# Mutating an antibody Fv against an ABM domain-containing protein

The starting design was an antibody Fv set against a bacterial ABM domain-containing protein, which it contacted mainly through its heavy chain. All structures and binding outcomes described here were computed, not measured.

Target: MVTHLHVGFKIKNYEQWKQGYDASAKLRKASGEISFQVFRNVDDPNTVTVLSAQKSAEKVQAFLDSPDLKARMKAAGIIEMGRMLIMEQMDSGTH

Starting design: VH: QVQLVQSGAEVKKPGASVKVSCETSGYSFLVRPISWVRQAPGHGLEWMGWILAVMDTTNYAQKLQGRVTMTTDTSTSTAYMELRSLRSDDTAVYYCARGLYNFEPAKYWGQGTLVTVSS VL: DIQMTQSPSSVSASVGDRVTITCRASQGISNGLAWFQHKPGKAPKLLIYAASSLQSGVPSRFSGSGSGTDFTLTISSLQPEDFATYYCQQTYTRRYTFGQGTRLEIK

Predicted starting complex, target first:
Amino acid sequence: MVTHLHVGFKIKNYEQWKQGYDASAKLRKASGEISFQVFRNVDDPNTVTVLSAQKSAEKVQAFLDSPDLKARMKAAGIIEMGRMLIMEQMDSGTH
Amino acid sequence: QVQLVQSGAEVKKPGASVKVSCETSGYSFLVRPISWVRQAPGHGLEWMGWILAVMDTTNYAQKLQGRVTMTTDTSTSTAYMELRSLRSDDTAVYYCARGLYNFEPAKYWGQGTLVTVSS
Amino acid sequence: DIQMTQSPSSVSASVGDRVTITCRASQGISNGLAWFQHKPGKAPKLLIYAASSLQSGVPSRFSGSGSGTDFTLTISSLQPEDFATYYCQQTYTRRYTFGQGTRLEIK
Repeated sequence: MVTHLHVGFKIKNYEQWKQGYDASAKLRKASGEISFQVFRNVDDPNTVTVLSAQKSAEKVQAFLDSPDLKARMKAAGIIEMGRMLIMEQMDSGTH
Repeated sequence: QVQLVQSGAEVKKPGASVKVSCETSGYSFLVRPISWVRQAPGHGLEWMGWILAVMDTTNYAQKLQGRVTMTTDTSTSTAYMELRSLRSDDTAVYYCARGLYNFEPAKYWGQGTLVTVSS
Repeated sequence: DIQMTQSPSSVSASVGDRVTITCRASQGISNGLAWFQHKPGKAPKLLIYAASSLQSGVPSRFSGSGSGTDFTLTISSLQPEDFATYYCQQTYTRRYTFGQGTRLEIK
């Protein structure tokens, strides 16, 4: 079952964060990431939200337990981690 | 499957420090805050603070600022709470606790650690 | 910091009674409110999260309601094992706060 990870960050610099985020793409794919969406807060552009589709909740937990996660987040210039949710998608659509 | 196991009871004199450990098992140590909560005899629950290991971010209760330090050791998945300049009214049972997500109430609790501060 | 005020401070009730405990926040906290049960010698037990969501394994006689500043815990039919002290807690802000507690004594 596809699982979604919602996580927010307060960051020092978007370009620094995005470079680190892009550099992790292979690792995220190997850990089960199917797709991702990156959002910047319009009123506070140093607040970023990531919505990530994952192959399973189990794979999300394994990624979150990765031993190098702390070092990667620090190097990306993350100041604060906001609310993180592991969610099941109940509906989607387009109009 | 998430377990929190705390260090044993301590007896301290006023002015000393105490450091309580909380070894966690299960997953998500890095990304889920560990809170510390205490209860003095005859008093209610008091939230002391939390620490988020992945960021080394702490938030302490206002009245404890300057006296409390929370740390983690990620290699052993252990959280620590140190309270300095102990007073007799710091006598309490100290709990570590963890929710499922940040900014969530704690579902998982340690067994508690009695700290007694007496002359 | 947000202050949480519980009412009443204590209540005596009989098995089978309906018991209501209230919690008031000093400012709006949306649904960022939880209820805990605490018995001597045991760790606190989470009953209700997000104001009204029943935690897994908690009997359905427990329910929560409210949003914003005014919240209620209800026990629809009091059981002997419900003798405890009950706490509300907000986690809406980064510095969590407990209410002062409500002692429930079975008469």

Numbering is sequential along each chain, and binder residues are marked heavy or light. CDR-H1 and CDR-H2 lay against a helical surface of the target running from Q61 to M73 and reached on to target I78, I79, M81 and M84. CDR-H3 followed the target's G82 to I86 segment, while light R94 formed a salt bridge with target E80. This design served as the first lead.

## 1. Heavy S28H and V54L

Heavy S28, in CDR-H1, hydrogen-bonded to target Q61 and, through its backbone, to D65. Heavy V54, in CDR-H2, rested against target L69, K70 and M73. The predicted outcome of S28H with V54L was a loss of binding, and the lead was kept. The histidine lay against target Q61 and L64, trading the Q61 hydrogen bond for another to D65, and the leucine also reached M81. Despite the added contact, one or both larger side chains may have fitted less comfortably.

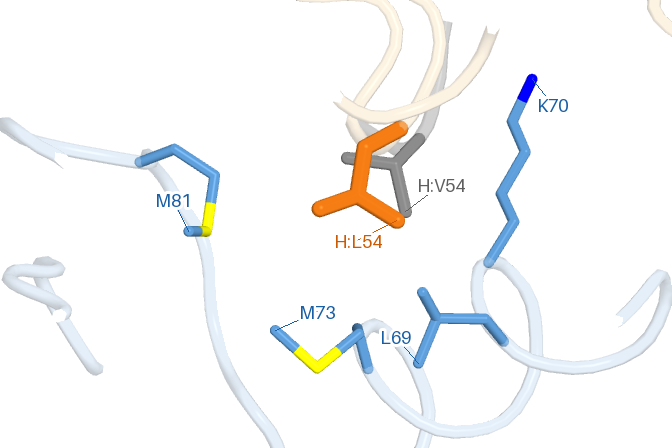
Heavy V54L beside target L69, K70, M73 and M81, with the old side chain gray, the new one orange and target residues blue. In every panel, a dashed line is a polar contact in that particular model; the discussion ignores those that don't recur across predictions.

## 2. Heavy D56L and E104S

Heavy D56, in CDR-H2, formed a salt bridge with target K70, and heavy E104, in CDR-H3, grazed target R83. Of the two designs, the current lead was predicted to bind far better than the D56L/E104S variant, and it stayed. The variant could not be placed reliably on the target. Removing acidic groups that faced basic residues was a plausible cause.

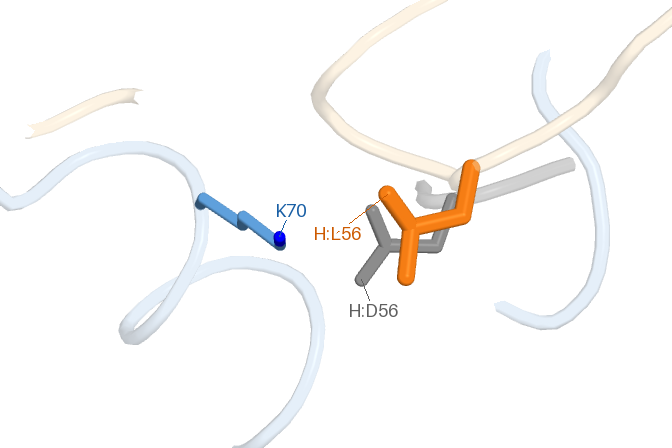
Heavy D56L with target K70.

## 3. Heavy F103Y

Heavy F103, in CDR-H3, lay against target G82 and R83 and hydrogen-bonded to R83 through its backbone. The F103Y variant's predicted engagement with the target intensified, and it became the current lead. Tyrosine keeps the aromatic ring and adds a hydroxyl, but here it held no consistent target contact, so the contacts did not explain the gain.

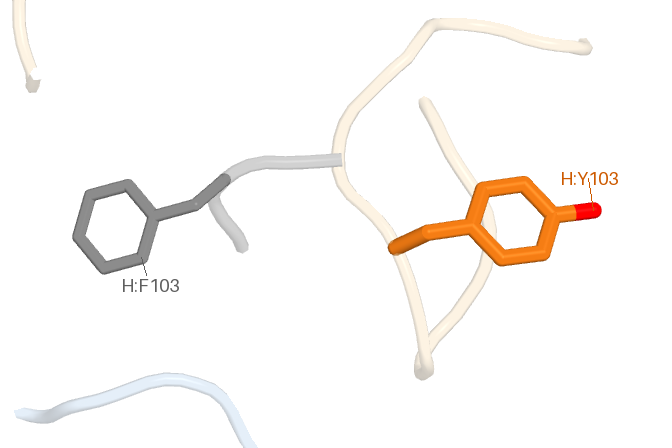
Heavy F103Y, with the old binder laid onto the new pose and no target residue close enough to draw.

## 4. Heavy Y27F and N102T

In the current lead, heavy Y27 of CDR-H1 brushed target Q61 and D65, and heavy N102 of CDR-H3 brushed target M84. With Y27F and N102T, predicted affinity was sharply lowered, and neither was retained. The phenylalanine skimmed only target Q61, and the threonine skimmed M81 and G82. Losing the hydroxyl or the amide may have mattered, but such faint contacts explained little.

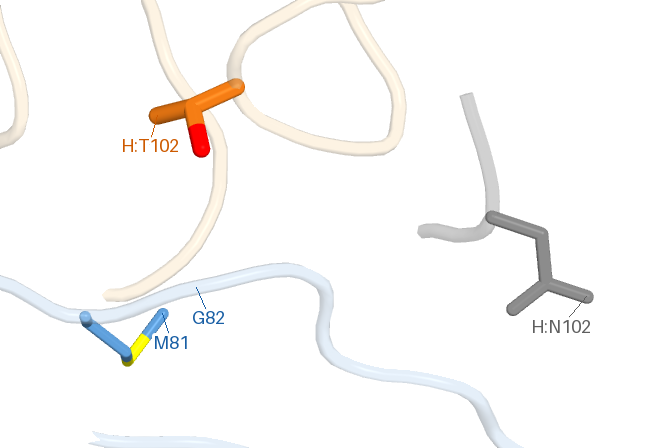
Heavy N102T near target M81 and G82, with the old binder laid onto the new pose.

## 5. Heavy Y27W and L30F

Heavy Y27 lightly touched target Q61 and D65, while heavy L30, also in CDR-H1, sat against target L69. Predicted affinity for the Y27W/L30F variant went down steeply, leaving the lead unchanged. The tryptophan grazed target Q61 and I86, and the phenylalanine met K70 instead of L69. Giving up a leucine-to-leucine contact may have contributed, although the tryptophan could also have been responsible.

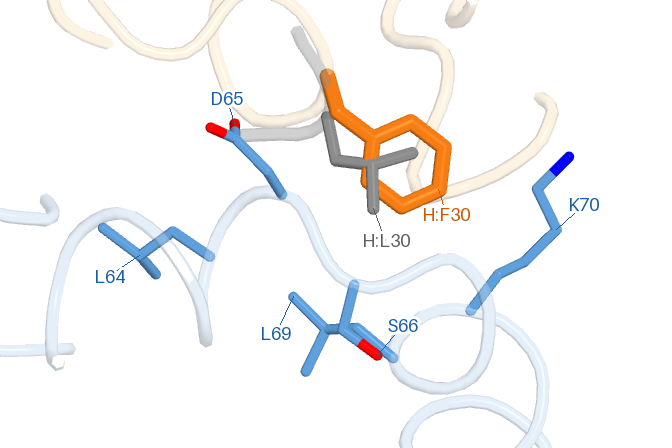
Heavy L30F with target L64, D65, S66, L69 and K70.

## 6. Heavy D56Y and E104Y

Both acids formed salt bridges in the current lead, heavy D56 with target K70 and heavy E104 with target R83. The computed outcome of D56Y with E104Y was a large loss of binding, and the pair was discarded. No dependable bound arrangement emerged. Tyrosine can stack against basic side chains, but it apparently could not replace charge pairing at one or both sites.

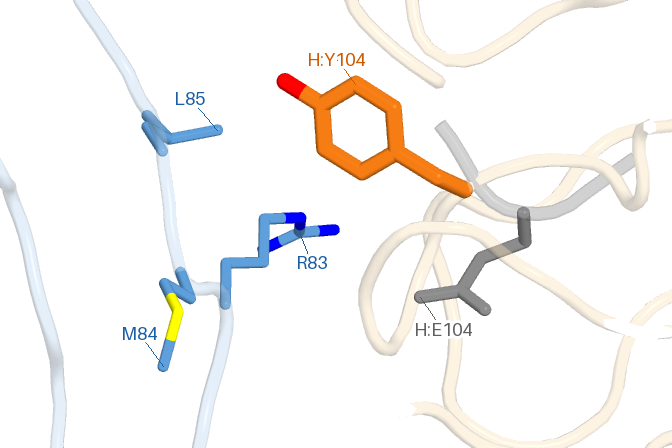
Heavy E104Y with target R83, M84 and L85.

## 7. Heavy Y101L and E104R

Heavy Y101, in CDR-H3, contacted target M84 and I86, and heavy E104 paired with target R83. Between the current lead and the Y101L/E104R variant, the better predicted binder was the lead, which was retained. The leucine kept only target I86, and heavy V54 gained contact with target M81. The new arginine put a positive charge close to target R83, making repulsion a likely, though not isolated, cause.

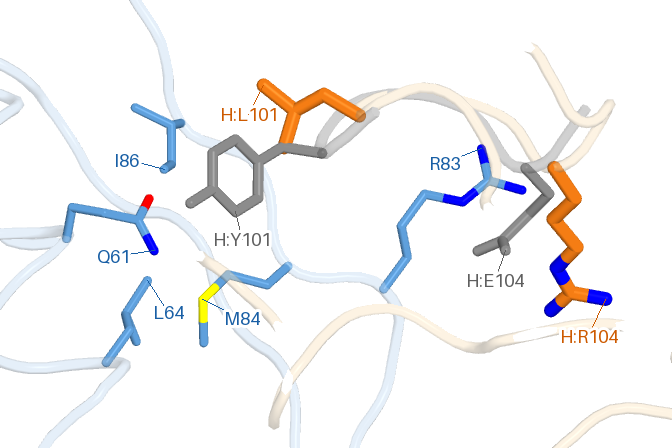
Heavy Y101L and E104R with target Q61, L64, R83, M84 and I86.

## 8. Heavy Y27K and D56E

Heavy Y27 sat at the fringe of target Q61 and D65, and heavy D56 was paired with target K70. The Y27K/D56E variant's modelled engagement faded, so the lead stood. The lysine still only grazed the same residues. The glutamate kept the salt bridge and lay along target K70, and heavy L52 gained target M81, but heavy A53 lost its backbone hydrogen bond to K70. The longer acid may have disturbed the loop's fit.

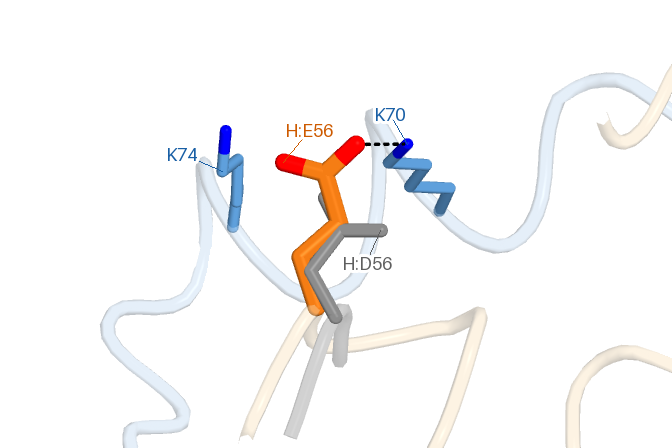
Heavy D56E with target K70 and K74.

## 9. Heavy V31Y and Y101L

Heavy V31, in CDR-H1, nestled among target L64, M81 and M84, and heavy Y101 touched target M84 and I86. With V31Y and Y101L, expected affinity fell far below that of the current lead, and the variant was dropped. Its position on the target was uncertain. A large, polar-tipped ring may have been a poor match for the hydrophobic site that valine occupied, though its effect was not tested alone.

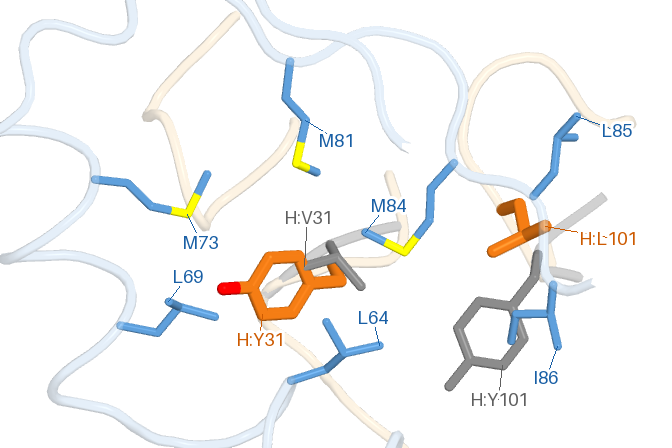
Heavy V31Y and Y101L with target L64, L69, M73, M81, M84, L85 and I86.

## 10. Heavy N102L

Heavy N102 made only glancing contact with target M84. Predicted affinity for the N102L variant went down markedly, and the asparagine stayed. The leucine skimmed target M81, G82 and R83. Heavy S28 and R32 gained hydrogen bonds to target D65 and Q61, respectively, and heavy L52 reached target M81, but heavy E104 lost its salt bridge to target R83. Asparagine may help to shape CDR-H3 or position it against the target backbone, which would also fit the result with threonine.

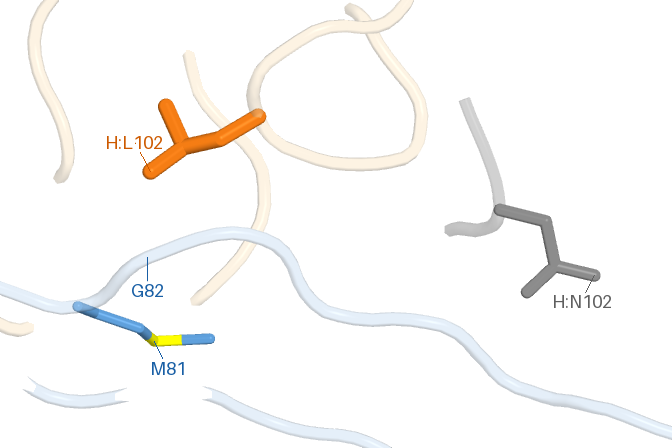
Heavy N102L near target M81 and G82, with the old binder laid onto the new pose.

## 11. Heavy S28G and K107A

Heavy S28 hydrogen-bonded to target Q61, whereas heavy K107, in CDR-H3, had no regular target contact. The predicted outcome of S28G with K107A was a gain in binding, and the variant became the current lead. The glycine formed a backbone hydrogen bond to target D65, and the alanine stayed clear of the interface. Greater backbone freedom or the removal of a positive charge could have helped.

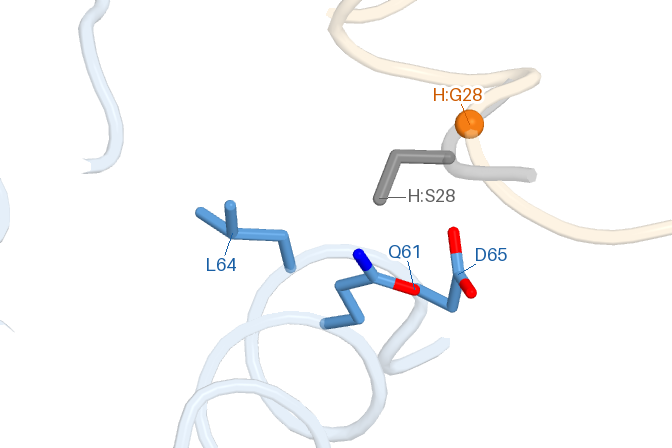
Heavy S28G with target Q61, L64 and D65.

## 12. Heavy G28S and Y101A

Heavy G28 bonded to target D65 through its backbone, and heavy Y101 now lay against target L85. Of the current lead and the G28S/Y101A variant, neither was predicted to bind appreciably better, so the lead was kept. The serine retained the D65 bond and regained the one to target Q61. The alanine only brushed target M84 and I86, but heavy N102 moved against L85 and hydrogen-bonded to the I86 backbone. These gains may have compensated for the missing ring.

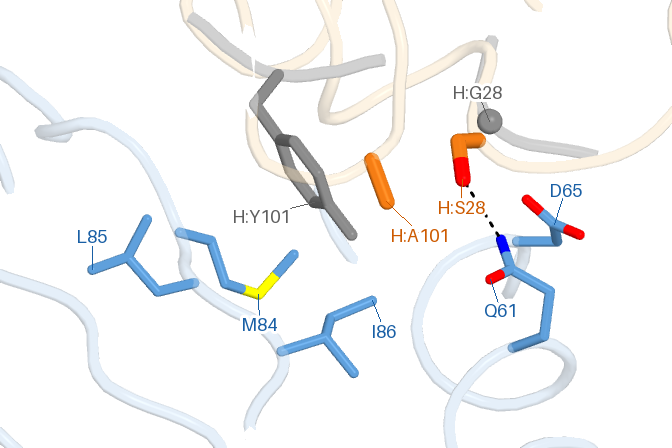
Heavy G28S and Y101A with target Q61, D65, M84, L85 and I86.

## 13. Heavy V54Y

Heavy V54 was surrounded by target L69, K70, M73 and M81. The V54Y variant's predicted engagement faded severely, and valine was retained. No trustworthy complex was obtained. This largely hydrophobic site probably had too little room for tyrosine, consistent with the milder decline of the variant carrying leucine there.

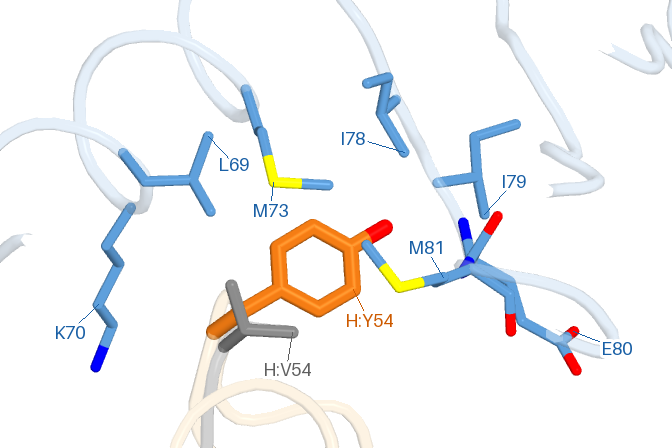
Heavy V54Y with target L69, K70, M73, I78, I79, E80 and M81.

## 14. Heavy L100E and light G32Y

Neither heavy L100, in CDR-H3, nor light G32, in CDR-L1, touched the target consistently. With L100E and G32Y, predicted affinity was raised, and both were carried into the new lead. The tyrosine lay against target R83 and hydrogen-bonded to it. Light T91 gained a backbone hydrogen bond to the same arginine, and heavy Y101 contacted target I86. An aromatic ring suits arginine's flat, charged end and offered the likelier explanation, although the glutamate, still out of contact, may have acted indirectly.

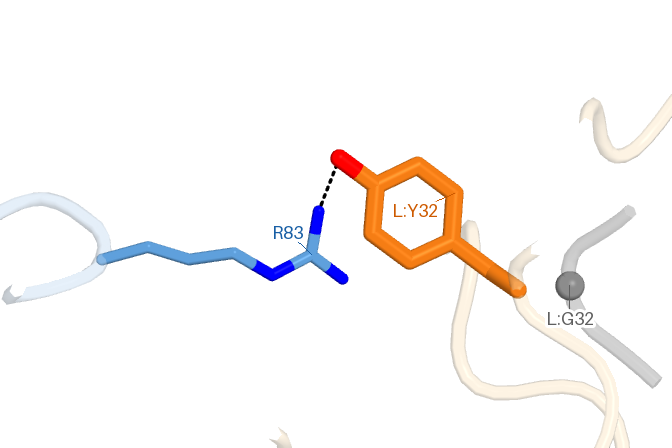
Light G32Y with target R83.

## 15. Heavy L30V and light T91S

Heavy L30 rested on target D65 and L69, and light T91, in CDR-L3, bonded to target R83 through its backbone. Predicted affinity for the L30V/T91S variant went down substantially, and it was set aside. The valine reached D65 but not L69, and the serine had no lasting contact. Heavy A53 also lost its bond to target K70, and light Y32 no longer lay against target R83. The smaller side chains appeared to loosen both regions.

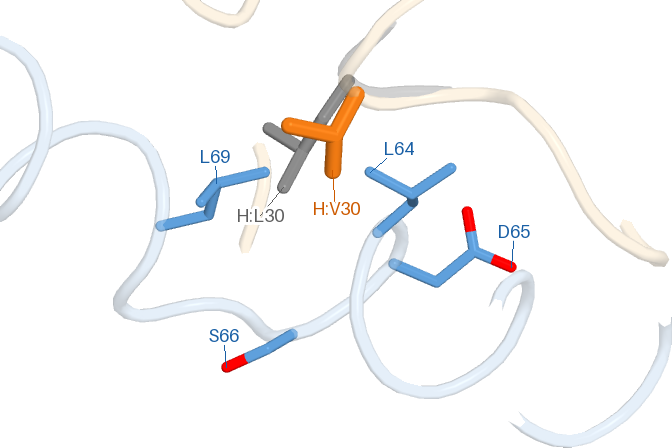
Heavy L30V with target L64, D65, S66 and L69.

## 16. Heavy P33Q and Y101L

Heavy P33, in CDR-H1, made no persistent target contact, and heavy Y101 touched target I86. The computed outcome of P33Q with Y101L was a gain in binding, making this variant the current lead. The leucine kept I86, and the glutamine remained out of contact. Heavy N102 and Y103 gained hydrogen bonds to the target backbone at M84 and M81, respectively, and Y103 settled against G82, while heavy L52 left target M81. Either mutation may have let CDR-H3 seat more closely. The earlier losses with Y101L thus probably reflected its partner mutations or a different background.

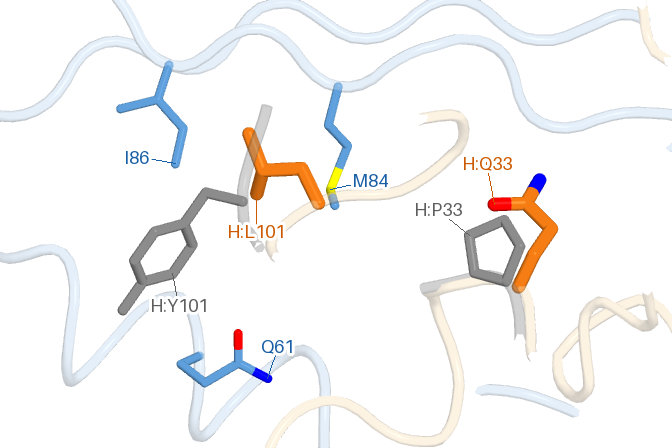
Heavy Y101L and P33Q with target Q61, M84 and I86.

## 17. Heavy L30Y and V31Y

Heavy L30 contacted target D65 and L69, and heavy V31 contacted target L64, M81 and M84. Of the current lead and the L30Y/V31Y variant, the lead was by far the better predicted binder and was kept. Heavy Y30 left target L69 for S66 and P67 while keeping D65, and heavy Y31 added L69 to the valine's partners. The rings touched more of the target but probably fitted it less well.

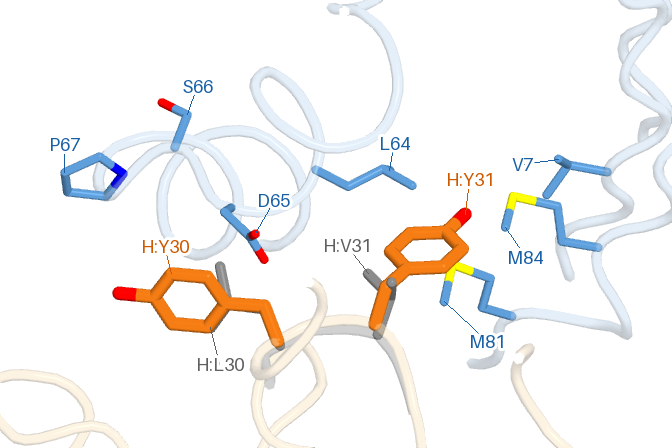
Heavy V31Y and L30Y with target V7, L64, D65, S66, P67, M81 and M84.

## The final design

The best design was candidate 16, which had a confidently modelled interface and was predicted to bind far better than the start. It carried heavy S28G, P33Q, L100E, Y101L, F103Y and K107A, together with light G32Y.

Final design: VH: QVQLVQSGAEVKKPGASVKVSCETSGYGFLVRQISWVRQAPGHGLEWMGWILAVMDTTNYAQKLQGRVTMTTDTSTSTAYMELRSLRSDDTAVYYCARGELNYEPAAYWGQGTLVTVSS VL: DIQMTQSPSSVSASVGDRVTITCRASQGISNYLAWFQHKPGKAPKLLIYAASSLQSGVPSRFSGSGSGTDFTLTISSLQPEDFATYYCQQTYTRRYTFGQGTRLEIK

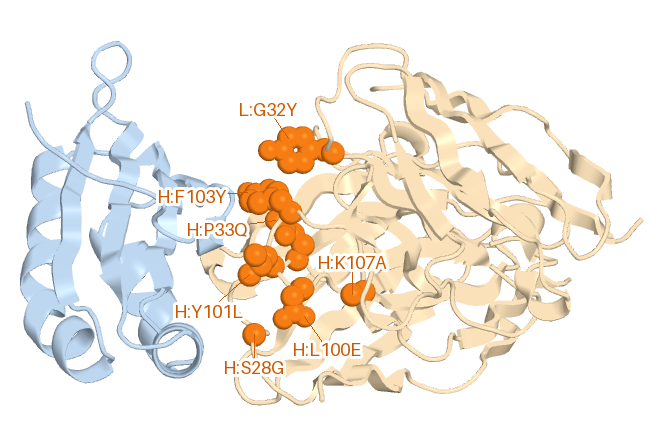
The whole final complex, with the target pale blue, the binder pale orange and side chains that differ from the start as orange spheres.

## What the predictions favor

On the target's hydrophobic surface at L64, L69, M73, M81 and M84, the predictions favored closely fitted aliphatic side chains: leucine at heavy 30 and valine at heavy 31 and 54. Heavy M55 covered target I78 and I79, and leucine sufficed at heavy 101 against target I86. Glycine or serine at heavy 28 allowed a backbone bond to target D65.

Along the target's M81 to M84 backbone, the favored partners were the hydrogen-bonding heavy N102 and Y103. Target R83 was a focal point in the final model, flanked by these residues and light Y32 and bonded to the backbones of heavy Y103, light T91 and light Y92. Opposite charges completed the interface, with heavy D56 at target K70 and light R94 at target E80.

The predictions argued against aromatic rings at heavy 30, 31 and 54, shortening heavy L30, replacing heavy Y27, N102 or D56, and removing or reversing the charge of heavy E104. Only V54Y and N102L were tested alone among these, so the other cautions are less certain. Overall, the models favored a close fit and matched polarity over added bulk.